The surface that this binder covers on the bacterial urease accessory protein UreE consists mostly of loops, bordered by strand residues and a short stretch of helix. It mixes exposed valines and a tyrosine with charged side chains.

Target sequence: MIKTYVVTHLRKMEEGIPEGLQVVDLPMTSEERTQVRRRLETPSGLVLNLALPTGTVLQPGQILCVVEGVAYRVVAAPEEVLVIYPRSLKEAAQVGHLIGNLHRPIDLSGEVIAILYDAALEERLRNLGLVVVREMRSFAKTPLPGHSH

Starting design, a helical minibinder of 72 residues: QSNPSPAVISELRSSAPFLARLFGLSEAEARKVLEEILAEDDGEDKSPDEVYVRIIRKLMRRLRELKAARAQ

Predicted starting complex, target first:
Amino acid sequence: MIKTYVVTHLRKMEEGIPEGLQVVDLPMTSEERTQVRRRLETPSGLVLNLALPTGTVLQPGQILCVVEGVAYRVVAAPEEVLVIYPRSLKEAAQVGHLIGNLHRPIDLSGEVIAILYDAALEERLRNLGLVVVREMRSFAKTPLPGHSH
Amino acid sequence: QSNPSPAVISELRSSAPFLARLFGLSEAEARKVLEEILAEDDGEDKSPDEVYVRIIRKLMRRLRELKAARAQ
Repeated sequence: MIKTYVVTHLRKMEEGIPEGLQVVDLPMTSEERTQVRRRLETPSGLVLNLALPTGTVLQPGQILCVVEGVAYRVVAAPEEVLVIYPRSLKEAAQVGHLIGNLHRPIDLSGEVIAILYDAALEERLRNLGLVVVREMRSFAKTPLPGHSH
Repeated sequence: QSNPSPAVISELRSSAPFLARLFGLSEAEARKVLEEILAEDDGEDKSPDEVYVRIIRKLMRRLRELKAARAQ
């Protein structure tokens, strides 16, 4: 019999993991962490039906559920990114404007600017004289300034 | 031989005020750390951008550590 568990709300991150639980990591890309209404098959054979509110974004470290002594934890899957190293405030603004015009996800959570890899975009950025590195790392979409919340 | 070119060093130094502001540190602190990194650096990357990125990553790491220490 295939076990199914429905996830309708998230545990608070502050609660941590109760002692003695086995942890199963569920690697997810940045896009997968936004797909919060879907079915997931886990390595243990448990099927998770995510039914979280639209607009929920899963965070690395979040526990989706605890079932039969196992905590199922979201982890960021590494993905191919371009990291831009702005040399000035003006240069950072220029990059932000360019990426915004392309309607691409942008990661502004750190001290650098990151976007998901695209070969044509890499070439364009380098032709503009920007300092860009291609690498594998976690990516977290920065939400656009919203009118709600 | 493997030293950063004068052009790359100039670019790194001109970036230090922006980085200082980013980490909430003085320009003097950021420049001091940059000069320490330049004196220690022995990388063999050949492209100017690769050299710039290697040194900027070291600088940002140390500035982040300084900021964290002061927030204590």

All structures and outcomes here are computed rather than measured, so every statement about binding is a prediction drawn from a modelled interface.

At the start, binder helix 1 lies against target residues P86 to L89 and reaches target E111. Helix 3 covers target Y85, V112, V131 and V133, while its R57 and R64 form salt bridges with target E135 and E111, respectively. Every mutation is in the binder, and each mutant is built on and compared with the template, meaning the best design so far.

What does F18→L, in helix 1, do?

Result: It is predicted to diminish binding. The phenylalanine rests against target P86, R87, S88 and L89, and the smaller leucine may fill that space less well in this template. The mutant cannot be placed reliably on the target, so its contacts are unknown. F18 stays.

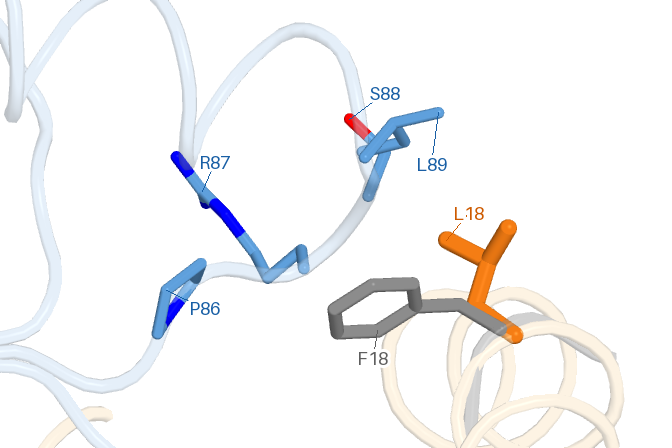
F18→L overlaid on the template's pose, with the old side chain gray, the new one orange, and target P86, R87, S88 and L89 blue. These views use one predicted model apiece and draw its polar contacts as dashes; some don't hold up in repeat predictions, and the text doesn't count them.

How does F18→L fare alongside M60→S in helix 3?

Result: Computed binding goes down, and the template stands. Binder M60 lies against target V112, a nonpolar contact that a short, polar serine seems unlikely to keep. With no dependable model of the complex, the serine's share of the loss is unclear.

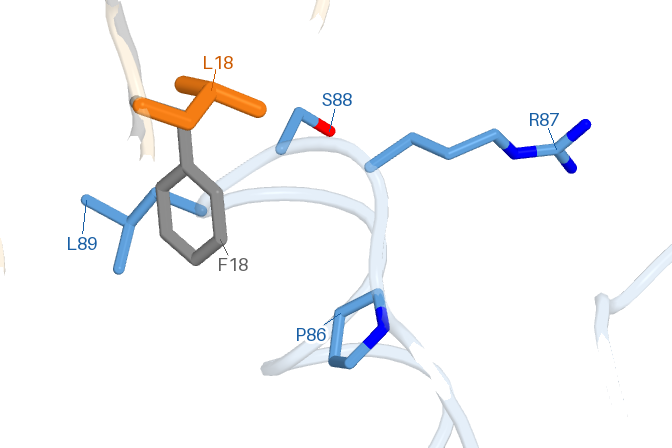
F18→L from this mutant, superimposed on the template's pose beside target P86 to L89.

What if F18→L is paired with the loop mutation E44→T?

Result: The pair is predicted to destabilize the complex and is dropped. Binder E44 has no lasting contact with the target, so losing the F18 ring is the likelier cause, although the mutant's placement is uncertain.

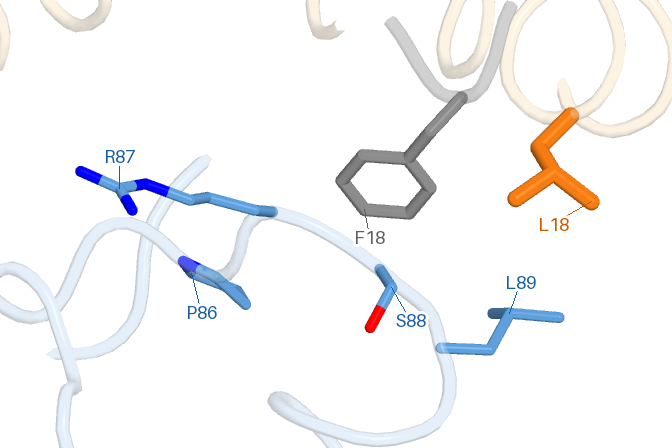
F18→L with target P86, R87, S88 and L89.

What follows from Y52→F in helix 3?

Result: The modelled interface deteriorates, so the template is unchanged. Binder Y52 sits against target R87 and V131. Phenylalanine lacks only the hydroxyl, which has no identified hydrogen bond to the target. The contacts do not explain the loss, and the mutant has no trustworthy bound structure.

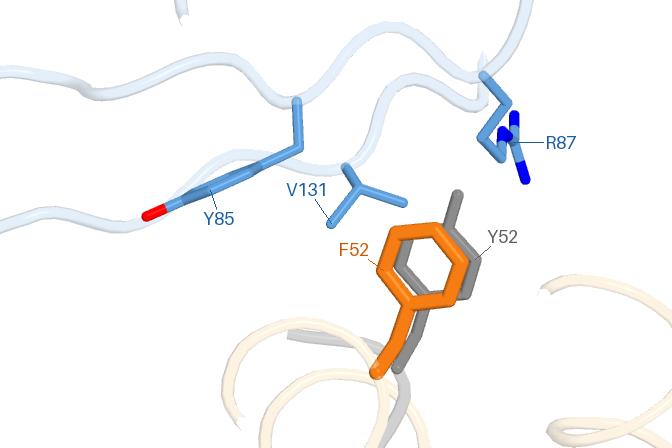
Y52→F among target Y85, R87 and V131.

How do L22→V and F23→V, neighbours in helix 1, affect the design?

Result: Together they are predicted to diminish binding, and neither is kept. Binder F23 leans on target E111, which binder L22 only grazes. Valine is shorter and less comfortable in a helix. Either property could matter, but the new contacts cannot be assigned with confidence.

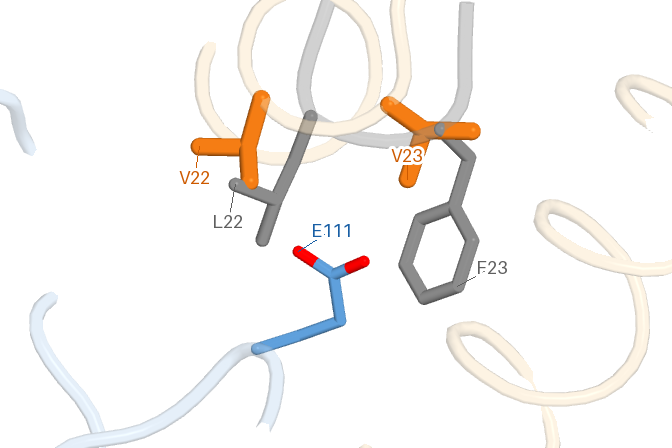
L22→V and F23→V near target E111.

What happens when Y52→F comes with I56→Y, one turn along helix 3?

Result: Computed binding goes up, and this mutant becomes the template. Binder F52 keeps the contacts with target R87 and V131. Binder Y56 lies against target Y85, as the isoleucine does, and adds a hydrogen bond to the backbone of target P86. Since Y52→F alone is unfavorable, the gain points to Y56, plausibly because it offers both a packing surface and a polar tip.

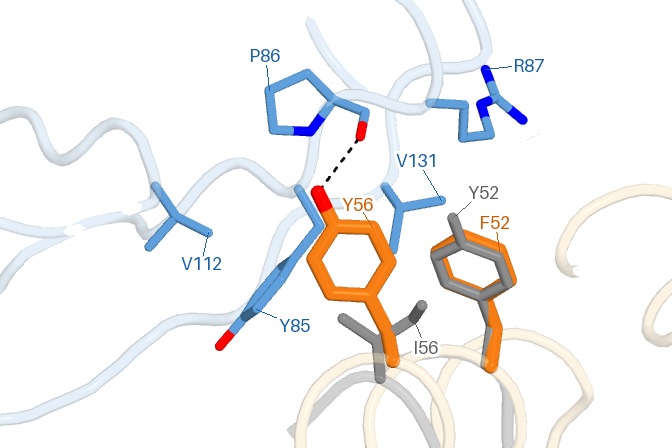
Y52→F and I56→Y with target Y85, P86, R87, V112 and V131.

What is the effect of R21→L in helix 1?

Result: It is predicted to stabilize the complex and is carried forward. Neither side chain touches the target steadily at this stage, but binder F18 gains a contact with target A92. The benefit may therefore be indirect, through a small change in how helix 1 sits.

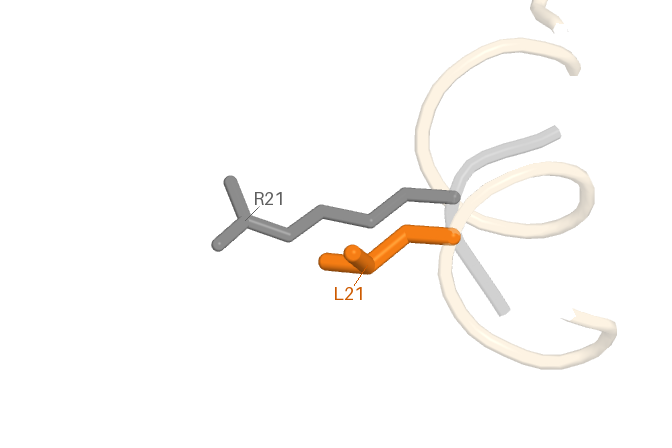
R21→L, with no target residue near enough to be drawn.

How does the design respond to F18→L with Y56→F?

Result: The modelled interface deteriorates sharply, and both mutations are discarded. Binder F18 spans target P86 to L89 and A92 in the template, while phenylalanine at position 56 cannot make the hydrogen bond to target P86. Disturbing both helices at the same target loop may explain the size of the drop, but no reliable structure confirms this.

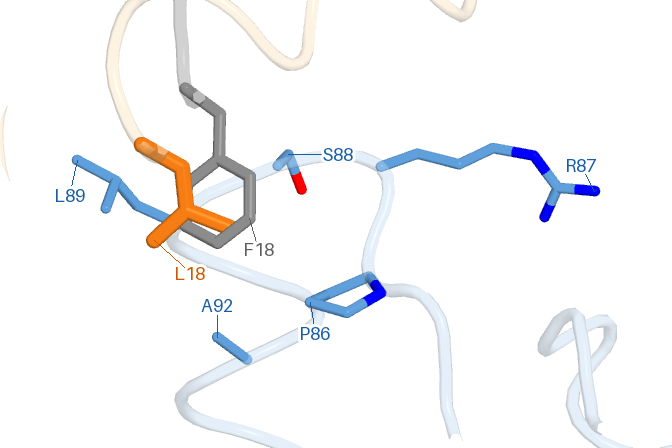
F18→L beside target P86 to L89 and A92.

What comes of S10→E and S15→A in helix 1?

Result: Computed binding is about the same, so the template is retained. Position 10 makes no steady target contact with either residue. Position 15 meets target R87 as serine or alanine, suggesting that its hydroxyl is dispensable.

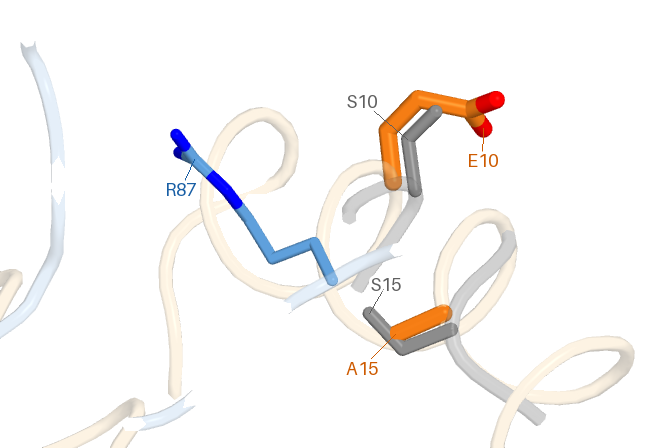
S10→E and S15→A, shown with target R87.

What about S15→A, F18→L and F23→L together?

Result: This combination is predicted to destabilize the complex and is set aside. Binder A15 still meets target R87, but L18 keeps only target P86, S88 and L89, and binder L23 loses hold of target E111. The salt bridge from binder R64 to that glutamate also disappears. New packing by binder E11 against target R87, and by binder L22 and Y56 against target V112, apparently fails to compensate.

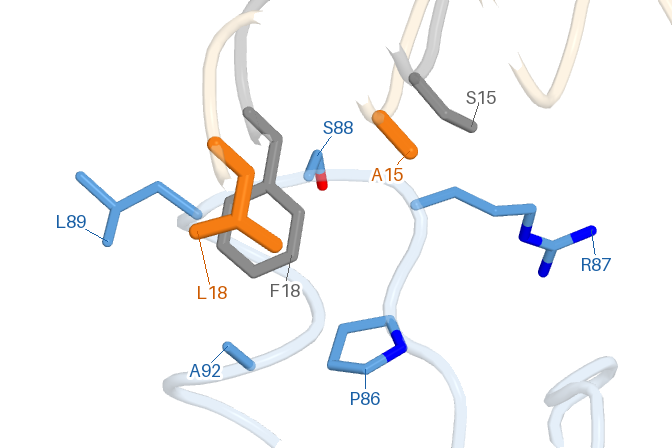
S15→A and F18→L facing target P86 to L89 and A92.

How do E11→D, S14→G and S15→A, all in helix 1, fare?

Result: They are predicted to boost binding, and all three enter the template. Binder D11 preserves the salt bridge with target R87 and now packs against it too. Position 14 still only brushes that arginine, and position 15 stays against it. The shorter acid may allow a closer fit, though no mutant tests it alone.

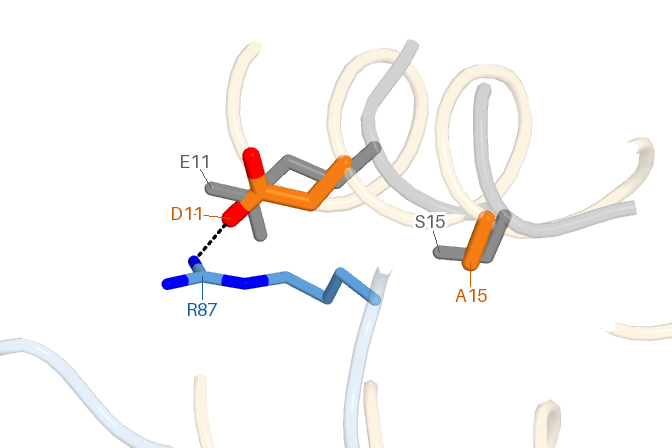
E11→D and S15→A around target R87.

What do A15→G in helix 1 and F52→N in helix 3 do?

Result: Computed binding goes down steeply, and the template stays. Binder A15 and F52 both contact target R87, with the ring also covering target V131. Glycine removes a methyl group and may loosen the helix, while asparagine replaces a broad nonpolar face with a small amide. Either could be responsible, as the mutant's position on the target is unresolved.

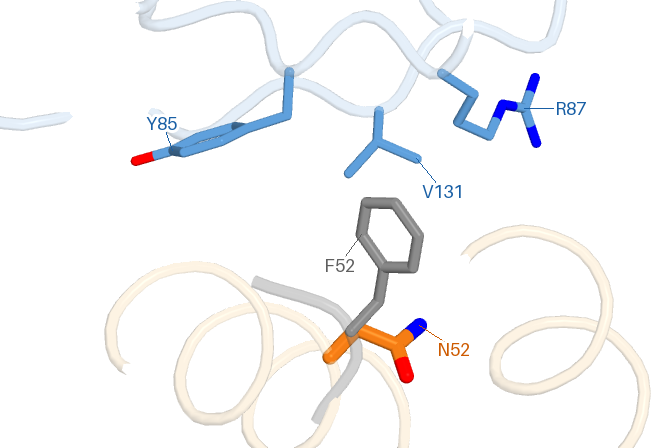
F52→N laid over the template's pose, with target Y85, R87 and V131.

What is the outcome of L22→I in helix 1 with I37→V in helix 2?

Result: The modelled interface holds roughly level, and neither mutation is adopted. Binder I22 meets target E111 more fully than leucine does, while position 37 has no steady target contact before or after. A fuller contact need not mean a predicted gain.

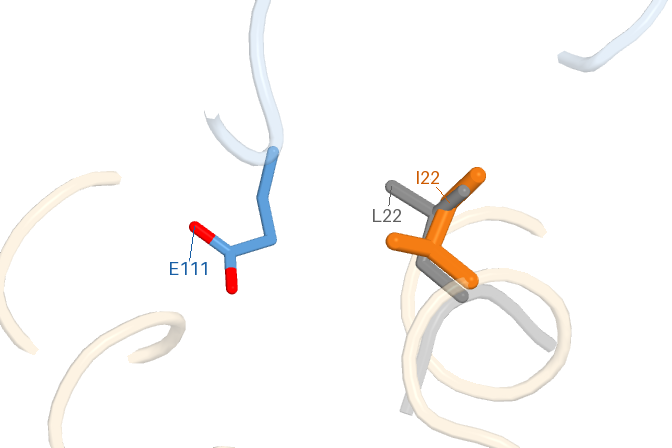
L22→I next to target E111.

How do F18→L and F23→L behave in the present template?

Result: The modelled interface improves, and both are kept. Binder L18 holds target P86, S88 and L89 but gives up R87 and A92. Binder L23 retains the contact with target E111, joined by binder L19 and L22, and binder A15 gains a backbone-to-backbone hydrogen bond with target R87. The salt bridges from binder D11 to target R87 and from binder D49 to target R126 are lost, as is the hydrogen bond from binder Y56 to target P86.

This mutant differs from the unfavorable S15→A, F18→L, F23→L mutant only in having D11 and G14. One or both may let helix 1 settle into a position that suits the leucines.

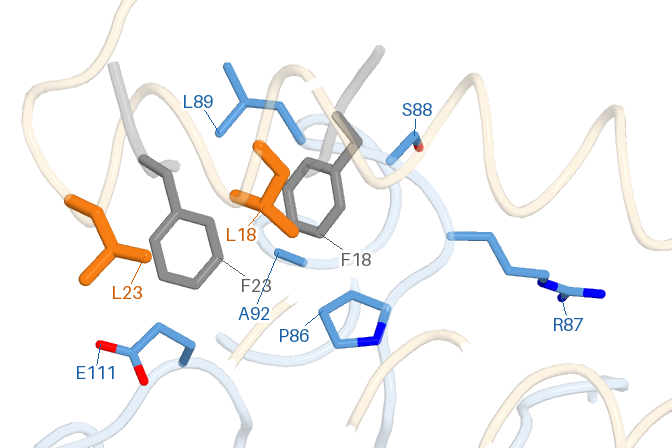
F18→L and F23→L with target P86 to L89, A92 and E111.

What happens with D11→N and L22→Y in helix 1, plus R57→Y in helix 3?

Result: The trio is predicted to diminish binding greatly and is rejected. Binder R57 packs against and hydrogen-bonds to target Y85, and it forms a salt bridge with target E135 that tyrosine cannot replace. The other mutations remove a negative charge beside target R87 and add bulk beside target E111. No convincing bound arrangement emerges, and the effects cannot be separated.

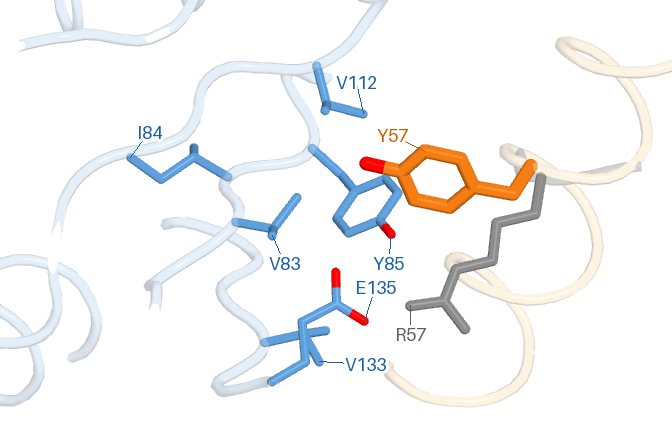
R57→Y superimposed on the template's pose, near target Y85, V112, V133 and E135.

What do L22→F in helix 1 and M60→R in helix 3 bring?

Result: Predicted binding is essentially unchanged, and the template remains. Binder F22 keeps the contact with target E111. Binder R60 also touches that glutamate, but trades methionine's packing against target V112 for a hydrogen bond to the backbone of target G110. Binder L18 and Y56 pick up target A92 and V112, respectively, so gains and losses may cancel.

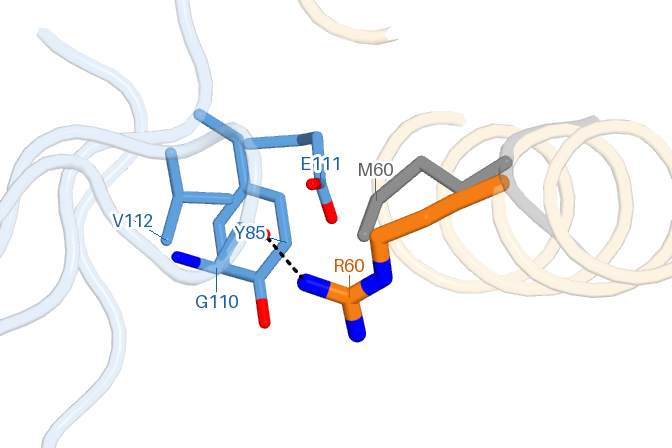
M60→R among target Y85, G110, E111 and V112.

The best design overall carries E11→D, S14→G, S15→A, F18→L, R21→L, F23→L, Y52→F and I56→Y, and is predicted to bind far better than the start.

Final sequence: QSNPSPAVISDLRGAAPLLALLLGLSEAEARKVLEEILAEDDGEDKSPDEVFVRIYRKLMRRLRELKAARAQ

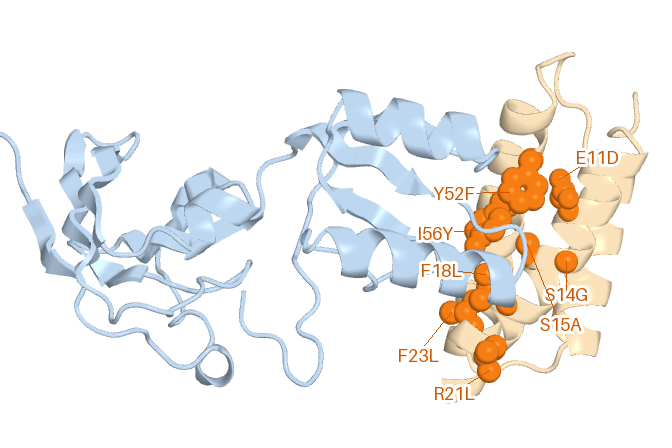
The final complex, with the target pale blue, the binder pale orange and the side chains that differ from the start as orange spheres.

For this surface of UreE, the predictions favor aromatic and nonpolar side chains along helix 3. Binder F52, V53, Y56 and M60 cover target Y85 and the nearby valines, with Y56 now hydrogen-bonding to the backbone of target E111. Arginines at binder positions 57 and 64 complement target E135 and E111.

On helix 1, they favor the small residues D11, G14 and A15 near target R87. These accompany leucines at 18 and 21 against target L89, and at 19, 22 and 23 against target E111. Position 22 also appears to tolerate isoleucine or phenylalanine.

The predictions disfavor shrinking F18 outside that setting, placing valines at both 22 and 23, and introducing F52 without Y56. The largest predicted losses come from combinations that put a small polar residue at 52, remove the hydroxyl at 56 or replace the arginine at 57, so these changes are best avoided, although none is tested alone.